# Trial by Trial: A Nanobody Against a Flavobacteriales Transporter

The target is a transporter from Flavobacteriales, and the binder is a nanobody. Residues are numbered sequentially along each chain as shown.

Target sequence, which may be one domain of the protein: MRHSKKLFLYVLLLFTSHTFSQGRVDGFYKGKGKTEVVLGGGAQLEGNYFAGRDKVGVSRNIFYGNLFVAMGLLDQLDVYLAVPYISINDVMSVQDGSVFVKMKLLERSIGAGNFSLSFAAGYSAPLAPYQTEGLNAIGQLTKMWDFRPVVHYSTDKWFGTFQAAFNPKSDPTPDAMGAALKFGQAGASFYWDAWYEYQYSFGGLDYRGTPTPSTFKQLGVDYHKVGVTAYKPIFERLGAYVAFSYALTGRNIGQGPGFHGGVVLKSGN

Starting nanobody sequence: QVQLQESGGGLVQAGGSLRLSCAASGSISRILGMTWYRQAPGKQREWVATMFSNGKILYASSVEGRFTLSRDNAKNTVYLQMNSLKPEDTAVYYCNLETSKHLYWGQGTQVTVSS

Structure prediction before any mutation:
């Protein structure tokens, strides 16, 4: 039997136009009593921005750090905690903290692999009174729920994950929904994935739109993003990852390459 | 500290033209964009036009084709040429400067279009 070391990567997607980044969840579980801590960071070097859906050439440099903790309470139950720190040009703050719970509801052997259905629920809220207005806004100061069914299929060679999300948000920020796909290989000495993420806001207003928002908290943020991740264990309790992301198109969001990396510290038995 | 000075407002008959200017002065960090807003009595502030740092210009649909935004590269000054003015263009016009550090607002200039 192959012992796979699974990386749960909670990618912090930066929305420089007033929304909290939503992490991706997959069908991997840490295992009872095991904890992982991710210390990560990166840069998003934007050369474009979607004002509403109109692409304008505004350059922004975004630097961020994140602390992410994943705890296996049971073999079928994980808890996650995330705390992001964001710098956009000269504006910086800790952003929204989040907590997620994920539970495996169903697991079946199908063909050469294993199918599972999980459900995750999460909550996020601002950790500081950061700037919400203009192109350098850290976020929208919104409280958000995240409800997320997750379908996962894995074999010895590869895995695939599909998830949908529903995100009720505090006024005046519009509620959202989303979907994500992930495909990759979770080997014992090397992990990689490629992913796609979609978000749709139910209404909201546009940056430089009609009607004009009275606050940027009212903006609807939509996007289509892609990315890749690679992870390698370095020592028994230490690994490292690198990742790349890119927003293909969107609404009230910046566009440019994102470069991410960090270390994964494992604890527990 | 950045200061914005709007000028060029006044009274004009319908169908006439005005040219507003907004000059930025002081310690200016990197400019991301310059924007005109307007606010009529009893109404919410309305976006009019924006010039972004790369020269891209967006206009509100209510003014597109009638208003033209331009910049004097030497002076940190943005101009709003307003043609074919209508009574509904009557408002206080505000300049807004968006920089890497802050948003700055001018004090406004009155535009009044008589029938």
């Amino acid at each position: 039997m192959r012992h796979s070391k699974k990386l749960f990567l909670y990618v912090l997607l930066l929305f420089t136009s007033h929304t909290f980044s939503q992490g991706r969840v997959d069908g991997f579980y840490k295992g009872k009593g095991k904890t992982e801590v991710v210390l990560g960071g990166g840069a998003q070097l934007e050369g474009n921005y979607f004002a509403g859906r109109d692409k304008v050439g505004v350059s922004r440099n975004i630097f961020y750090g994140n602390l992410f903790v994943a705890m296996g309470l049971l073999d079928q139950l994980d808890v996650y905690l995330a705390v992001p720190y964001i710098s956009i040009n000269d504006v910086m703050s800790v952003q929204d903290g989040s907590v997620f719970v994920k539970m495996k509801l169903l697991e079946r052997s199908i063909g050469a692999g294993n199918f599972s259905l999980s459900f995750a629920a999460g909550y996020s809220a601002p950790l500081a009174p950061y700037q919400t207005e203009g192109l350098n806004a850290i976020g929208q100061l919104t409280k958000m729920w995240d409800f997320r069914p997750v379908v996962h299929y894995s074999t010895d060679k590869w895995f695939g994950t599909f998830q949908a999300a529903f995100n009720p948000k505090s006024d005046p920020t519009p509620d959202a929904m989303g979907a994500a796909l992930k495909f990759g290989q979770a080997g014992a000495s090397f992990y990689w994935d490629a992913w796609y993420e979609y978000q749709y806001s139910f209404g909201g207003l546009d940056y430089r739109g009609t009607p004009t928002p009275s606050t940027f908290k009212q903006l609807g943020v939509d996007y289509h993003k892609v990315g890749v991740t690679a992870y390698k264990p370095i020592f028994e309790r230490l690994g490292a990852y690198v990742a790349f992301s890119y927003a293909l198109t969107g609404r009230n969001i910046g566009q440019g390459p994102g470069f991410h990396g960090g270390v994964v510290l494992k604890s527990g038995n | 500290q950045v200061q914005l000075q709007e000028s060029g407002g006044g009274l004009v008959q319908a169908g006439g033209s005005l040219r507003l200017s907004c000059a930025a002065s002081g310690s200016i960090s990197r400019i991301l964009g310059m924007t005109w807003y307007r606010q009529a009595p009893g109404k919410q502030r309305e976006w009019v036009a924006t010039m972004f740092s790369n020269g891209k210009i967006l206009y509100a649909s209510s003014v597109e084709g009638r208003f033209t935004l331009s910049r004097d590269n030497a002076k940190n000054t943005v101009y709003l040429q307003m043609n074919s003015l209508k009574p509904e263009d009557t408002a206080v016009y505000y300049c807004n400067l968006e920089t890497s550090k802050h948003l700055y607002w001018g004090q406004g200039t009155q535009v009044t279009v008589s029938s």

Every structure and every binding outcome described here was computed, not measured in a laboratory.

## Trial 1: glutamate 98 to aspartate

The first replacement was glutamate 98 to aspartate, in the binder's third CDR loop. It kept the negative charge but shortened the side chain. The starting design had no reliably modelled placement, so what Glu98 touched could not be said.

The change was predicted to be advantageous, and the new design became the current lead. In its model, Asp98 packed against the target's Gly134 and Leu135, and its side chain hydrogen-bonded to the backbone of Leu135. The shorter acid may simply have fitted better here, though with no earlier pose to compare, that is a guess.

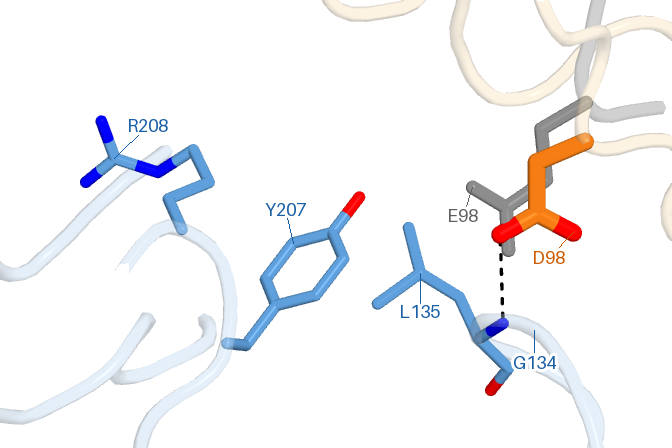
Close-up of glutamate 98 to aspartate, with the old side chain in gray, the new one in orange, and the target's Gly134, Leu135, Tyr207 and Arg208 in blue. Each close-up shows one of several predicted models, with close polar atoms joined by dashes; only those that persist from model to model count as bonds in the text.

## Trial 2: phenylalanine 52 to tyrosine, aspartate 98 to glutamate

Two replacements were made together. Phenylalanine 52, in the second CDR loop, became tyrosine; in the current lead it packed on the target's Val56, Val58 and Tyr207. Aspartate 98, which held Leu135, went back to glutamate.

By the model, this pair was much less likely to bind, and the current lead stayed in place. No dependable pose was obtained, so the new contacts are unknown. Reverting residue 98 alone would have restored the starting design, already ranked lower, and tyrosine 52 evidently did not make up the loss. Its added hydroxyl may have suited the valines poorly.

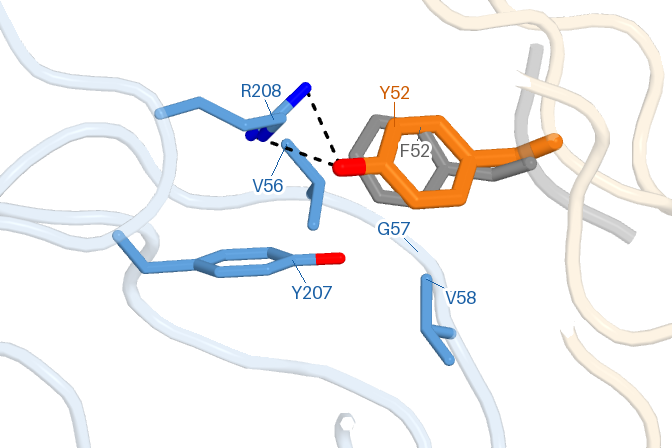
Close-up of phenylalanine 52 to tyrosine, near the target's Val56, Gly57, Val58, Tyr207 and Arg208.

## Trial 3: aspartate 98 to leucine

Here aspartate 98 was replaced alone, by leucine, which is similar in size but uncharged and greasy. The aspartate had packed on the target's Gly134 and Leu135 and hydrogen-bonded to the Leu135 backbone.

The variant ranked far lower than the current lead, which was kept. The model could not place it with confidence. Because this was a single replacement, the loss belongs to residue 98, and a likely reason is that leucine's side chain cannot form the hydrogen bond that aspartate made.

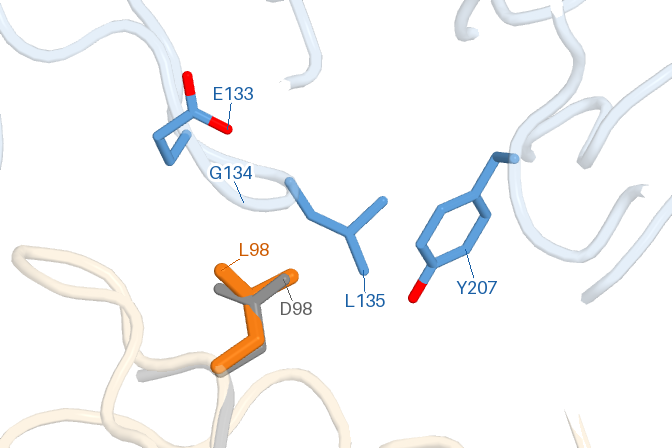
Close-up of aspartate 98 to leucine, laid onto the earlier design's pose, with the target's Glu133, Gly134, Leu135 and Tyr207.

## Trial 4: leucine 32 to serine, threonine 99 to asparagine

Leucine 32, in the first CDR loop, packed on the target's Leu135 and was changed to serine. Threonine 99, in the third loop, became asparagine; its backbone, not its side chain, hydrogen-bonded to the target's Asn136.

Together these replacements were expected to hurt binding badly, and the current lead was unchanged. Again there was no trustworthy pose. Serine is small and polar, so it probably could not replace leucine's greasy contact with Leu135, but the share owed to asparagine 99 cannot be separated out.

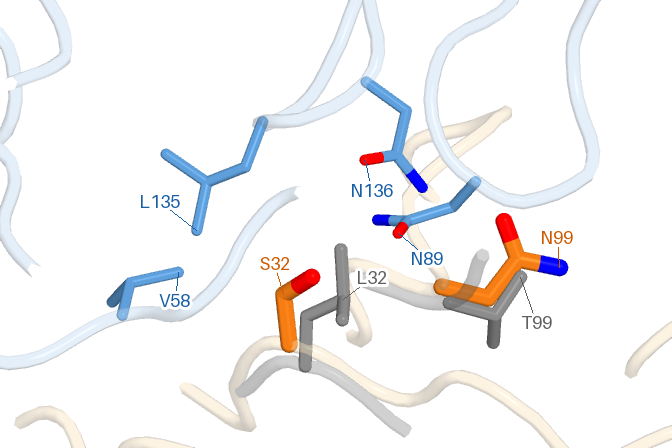
Close-up of leucine 32 to serine and threonine 99 to asparagine, laid onto the earlier design's pose, with the target's Val58, Asn89, Leu135 and Asn136.

## Trial 5: leucine 32 to isoleucine, serine 100 to glutamine

This time leucine 32 became isoleucine, an equally greasy residue with a different shape. Serine 100, in the third CDR loop, became the longer glutamine. Ser100 had packed on and hydrogen-bonded to the target's Asp90, while its backbone hydrogen-bonded to Asn136.

The pair was predicted to be damaging, though less severely than the previous one, and the current lead stood. The interface could not be modelled reliably. Glutamine's extra length may have been hard to fit beside Asp90, but either replacement could be responsible.

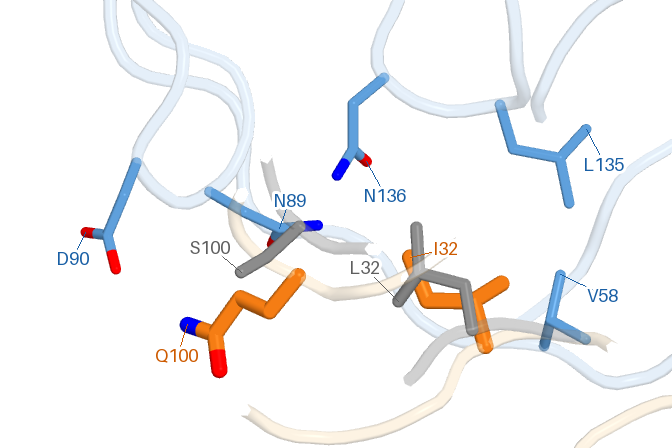
Close-up of serine 100 to glutamine and leucine 32 to isoleucine, with the target's Val58, Asn89, Asp90, Leu135 and Asn136.

## Trial 6: leucine 32 to valine, aspartate 98 to proline

Leucine 32, still resting on the target's Leu135, was shortened to valine. Aspartate 98, with its hydrogen bond to the Leu135 backbone, was replaced by proline, which is uncharged and rigid.

The model ranked this design far below the current lead, which was retained. No firm pose emerged. Proline, like leucine in Trial 3, lacks a side chain able to hydrogen-bond, which probably contributed; valine's part is unresolved.

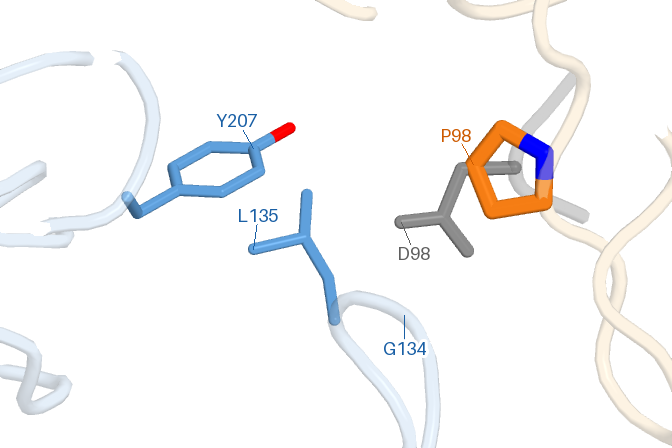
Close-up of aspartate 98 to proline, laid onto the earlier design's pose, with the target's Gly134, Leu135 and Tyr207.

## Trial 7: glycine 33 to alanine, serine 100 to threonine

Glycine 33, in the first CDR loop, had no lasting contact with the target and became alanine. Serine 100, bonded to Asp90 and Asn136 as before, became threonine, which keeps the hydroxyl and adds a methyl group.

This pair was predicted to be strongly advantageous and became the current lead. Thr100 kept its side-chain hydrogen bond to Asp90 and its backbone bond to Asn136, added a backbone-to-backbone bond with Asp90, and packed on Asn89. Ala33 made only slight contact with Leu135 and Tyr207. Elsewhere, the binder's Ser53 gained a hydrogen bond to the Gly57 backbone, while Arg30 lost one to Asn89. Threonine's extra bulk plausibly helped it fill the space by Asn89, but the two replacements were never tested apart.

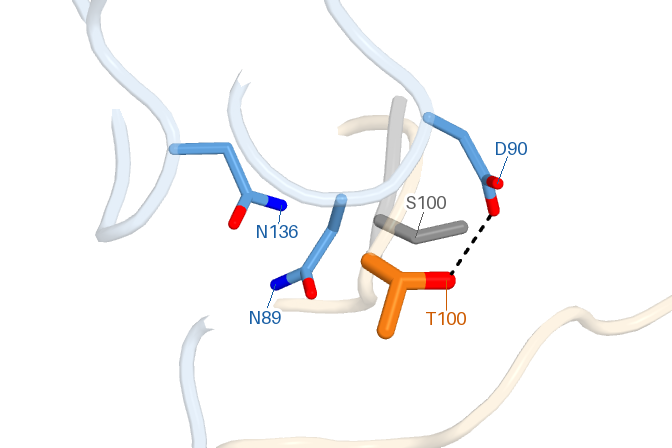
Close-up of serine 100 to threonine, with the target's Asn89, Asp90 and Asn136.

## Trial 8: phenylalanine 52 to leucine, threonine 100 to asparagine

Phenylalanine 52, packed on the target's Val56, Val58 and Tyr207, became leucine. Threonine 100, with its contacts to Asn89, Asp90 and Asn136, became asparagine.

The outcome was a large predicted loss, and the current lead held. The model offered no secure pose. Leucine is greasy but not aromatic, so it may have been a weaker partner for Tyr207; how much asparagine added is unknown.

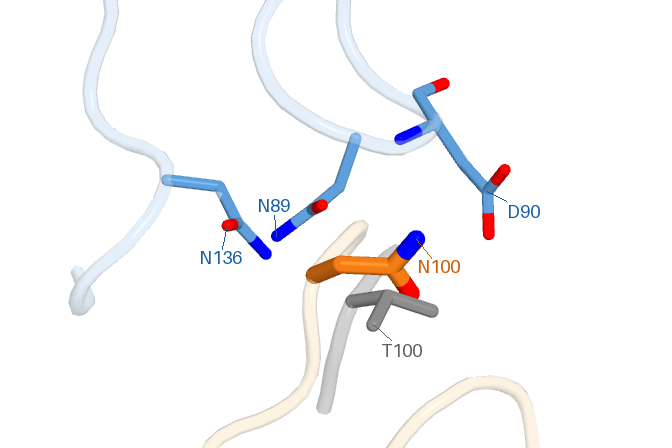
Close-up of threonine 100 to asparagine, laid onto the earlier design's pose, with the target's Asn89, Asp90 and Asn136.

## Trial 9: arginine 30 to leucine, leucine 32 to tryptophan

Both replacements fell in the first CDR loop. Arginine 30, whose side chain hydrogen-bonded to the backbone of the target's Ser59, became leucine. Leucine 32, now packed on both Val58 and Leu135, became the much larger tryptophan.

The design was much less likely to bind, by the model, so the current lead remained. Trp32 still packed on Val58 and Leu135, but Leu30 had no stable contact. Asp98 gained a hydrogen bond to Tyr207, while Thr100 lost both of its bonds with Asp90. Leucine cannot replace arginine's hydrogen bond, which may explain part of the loss.

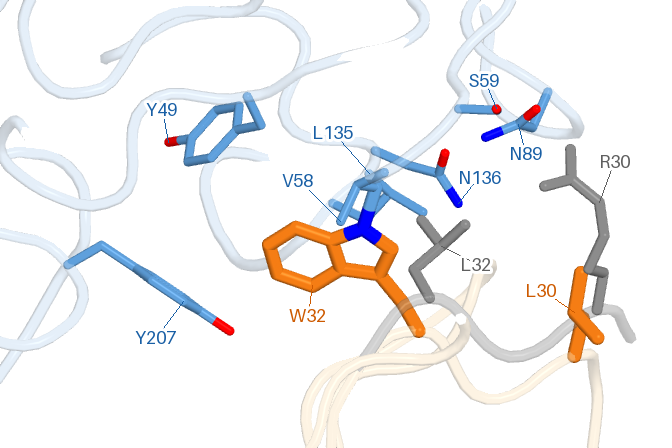
Close-up of leucine 32 to tryptophan and arginine 30 to leucine, with the target's Tyr49, Val58, Ser59, Asn89, Leu135, Asn136 and Tyr207.

## Trial 10: phenylalanine 52 to isoleucine

Phenylalanine 52 was replaced alone, by isoleucine, which is greasy but smaller and not aromatic. The phenylalanine had packed on the target's Val56, Val58 and Tyr207.

This replacement was predicted to be severely damaging, and the current lead was kept. Ile52 still met the two valines but no longer reached Tyr207. Hydrogen bonds from Arg30, Ser53 and Lys56 to the target's backbone also disappeared, though Arg45 gained one to Pro213. The likeliest reason is the loss of an aromatic ring large enough to touch Tyr207.

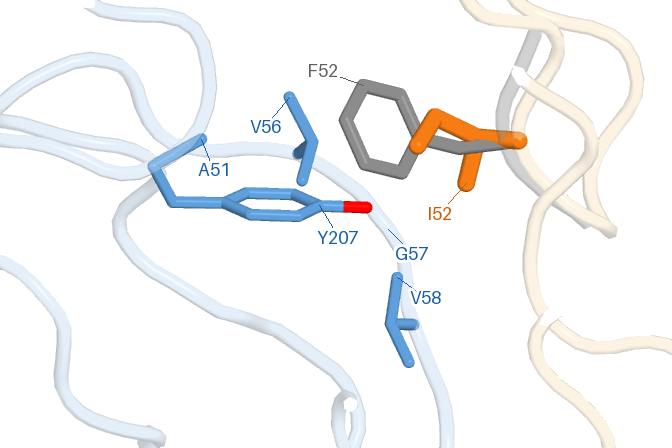
Close-up of phenylalanine 52 to isoleucine, with the target's Ala51, Val56, Gly57, Val58 and Tyr207.

## Trial 11: asparagine 54 to glycine, aspartate 98 to glutamate

Asparagine 54, in the second CDR loop, packed on the target's Gly57 and became glycine. Aspartate 98, packed on Gly134 and Leu135 and bonded to the Leu135 backbone, became glutamate once more.

The design ranked higher and became the current lead. Glu98 kept its hydrogen bond to the Leu135 backbone, added one to Tyr207, and formed a salt bridge with Arg208. Gly54 made a backbone-to-backbone hydrogen bond with Gly57. Trp47 now packed on Thr212 and Leu58 on Asp54, while Ser53 and Lys56 each lost a hydrogen bond. Glutamate's longer acidic side chain probably helped it reach the positive Arg208, but the gain cannot be divided between the two replacements.

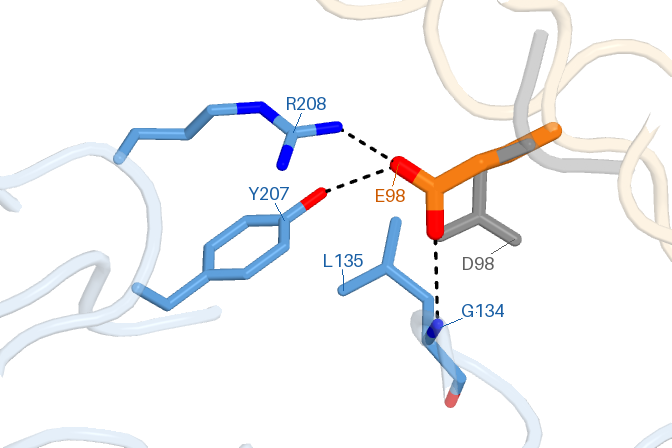
Close-up of aspartate 98 to glutamate, with the target's Gly134, Leu135, Tyr207 and Arg208.

## Trial 12: threonine 35 to lysine

Threonine 35, at the end of the first CDR loop, packed on and hydrogen-bonded to the target's Arg208. It alone was replaced, by the long, positively charged lysine.

Binding was expected to suffer greatly, and the current lead stayed. Lys35 hydrogen-bonded to Tyr207 instead, and the bonds from Tyr37 and Thr50 to Arg208 were lost. Repulsion between two positive charges, lysine and Arg208, is the probable cause.

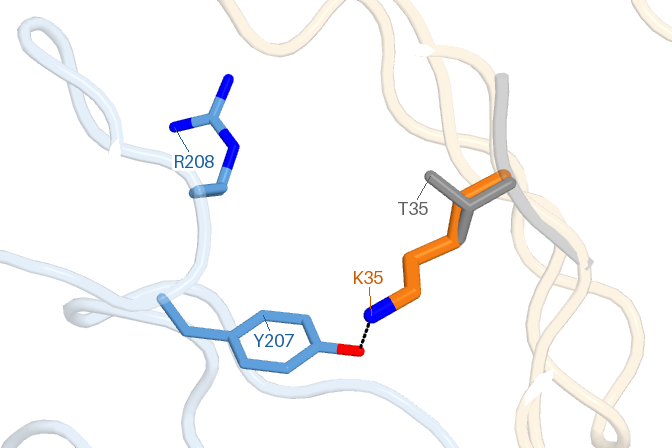
Close-up of threonine 35 to lysine, with the target's Tyr207 and Arg208.

## Trial 13: threonine 35 to aspartate, phenylalanine 52 to leucine

Threonine 35, in contact with Arg208, now became the negatively charged aspartate. Phenylalanine 52, resting on Val56, Val58 and Tyr207, became leucine.

The pair ranked far lower, leaving the current lead in place. Asp35 did form a salt bridge with Arg208, but Leu52 no longer touched Tyr207, and Arg30 lost its bond to the Ser59 backbone. One new salt bridge was apparently not enough to offset the other losses, though the effects of the two replacements remain entangled.

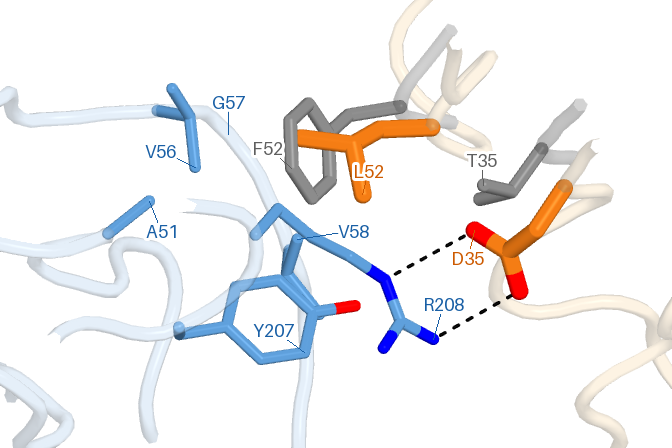
Close-up of phenylalanine 52 to leucine and threonine 35 to aspartate, with the target's Ala51, Val56, Gly57, Val58, Tyr207 and Arg208.

## Trial 14: leucine 32 to glutamine, phenylalanine 52 to tyrosine

Leucine 32, packed on the target's Val58 and Leu135, became the polar glutamine. Phenylalanine 52, on Val56, Val58 and Tyr207, became tyrosine.

The model judged this design less likely to bind, by a plain rather than a large margin, and the current lead was not displaced. Tyr52 kept all three contacts. Gln32 gained hydrogen bonds to Asn136 and the Ser59 backbone but lost Leu135, and Arg30 and Thr50 each lost a hydrogen bond. Polar glutamine was probably a poor match for greasy Leu135, although tyrosine's share is unsettled.

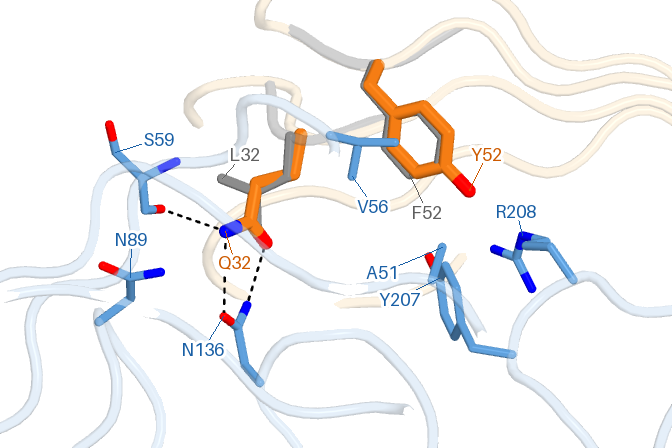
Close-up of phenylalanine 52 to tyrosine and leucine 32 to glutamine, with the target's Ala51, Val56, Ser59, Asn89, Asn136, Tyr207 and Arg208.

## The final design

The design from Trial 11 finished as the overall best, predicted to rank far above the start. It differed from the starting sequence by alanine 33, glycine 54 and threonine 100; residue 98 had returned to glutamate.

Final nanobody sequence: QVQLQESGGGLVQAGGSLRLSCAASGSISRILAMTWYRQAPGKQREWVATMFSGGKILYASSVEGRFTLSRDNAKNTVYLQMNSLKPEDTAVYYCNLETTKHLYWGQGTQVTVSS

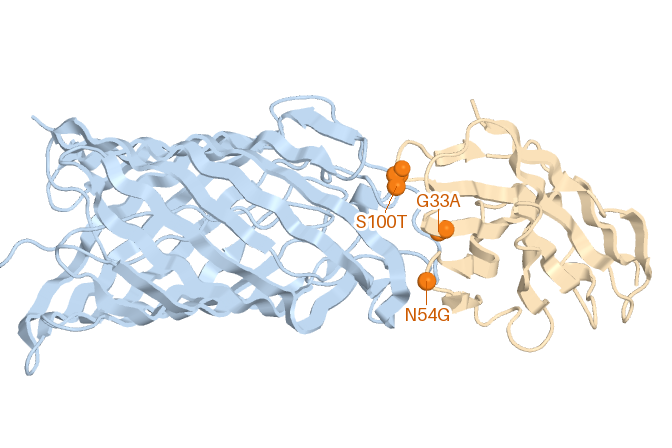
The whole final complex, with the target in pale blue, the binder in pale orange, and the side chains that differ from the start as orange spheres.

## What this target wants from a binder

The predictions favored a large aromatic side chain at binder position 52, against the target's Val56, Val58 and Tyr207. Isoleucine failed there on its own. Leucine and tyrosine also lost, but always alongside another replacement, so phenylalanine is the safest choice rather than the only one proven possible.

At position 98 they favored an acid. Leucine alone was badly damaging, and proline lost in a pair. The choice between aspartate and glutamate depended on the surroundings: aspartate ranked higher in the starting design, while glutamate was part of the later gain, when it reached both Leu135 and Arg208.

Position 35 suited threonine, small and polar beside Arg208. Lysine there was clearly harmful, and a positive charge is best avoided; aspartate remains uncertain because it was tested only with leucine 52.

Position 32 appeared to want leucine against Val58 and Leu135. Serine, isoleucine, valine, tryptophan and glutamine all lost, though each had a partner. Position 100 favored threonine, close to Asn89, Asp90 and Asn136, while glutamine and asparagine lost in pairs. Arginine 30, alanine 33 and glycine 54 also belonged to the best design, but their separate effects were not isolated.

The broad lesson is that a new contact did not guarantee a better prediction. Replacements that added a hydrogen bond or salt bridge still ranked lower when other contacts across the interface were lost.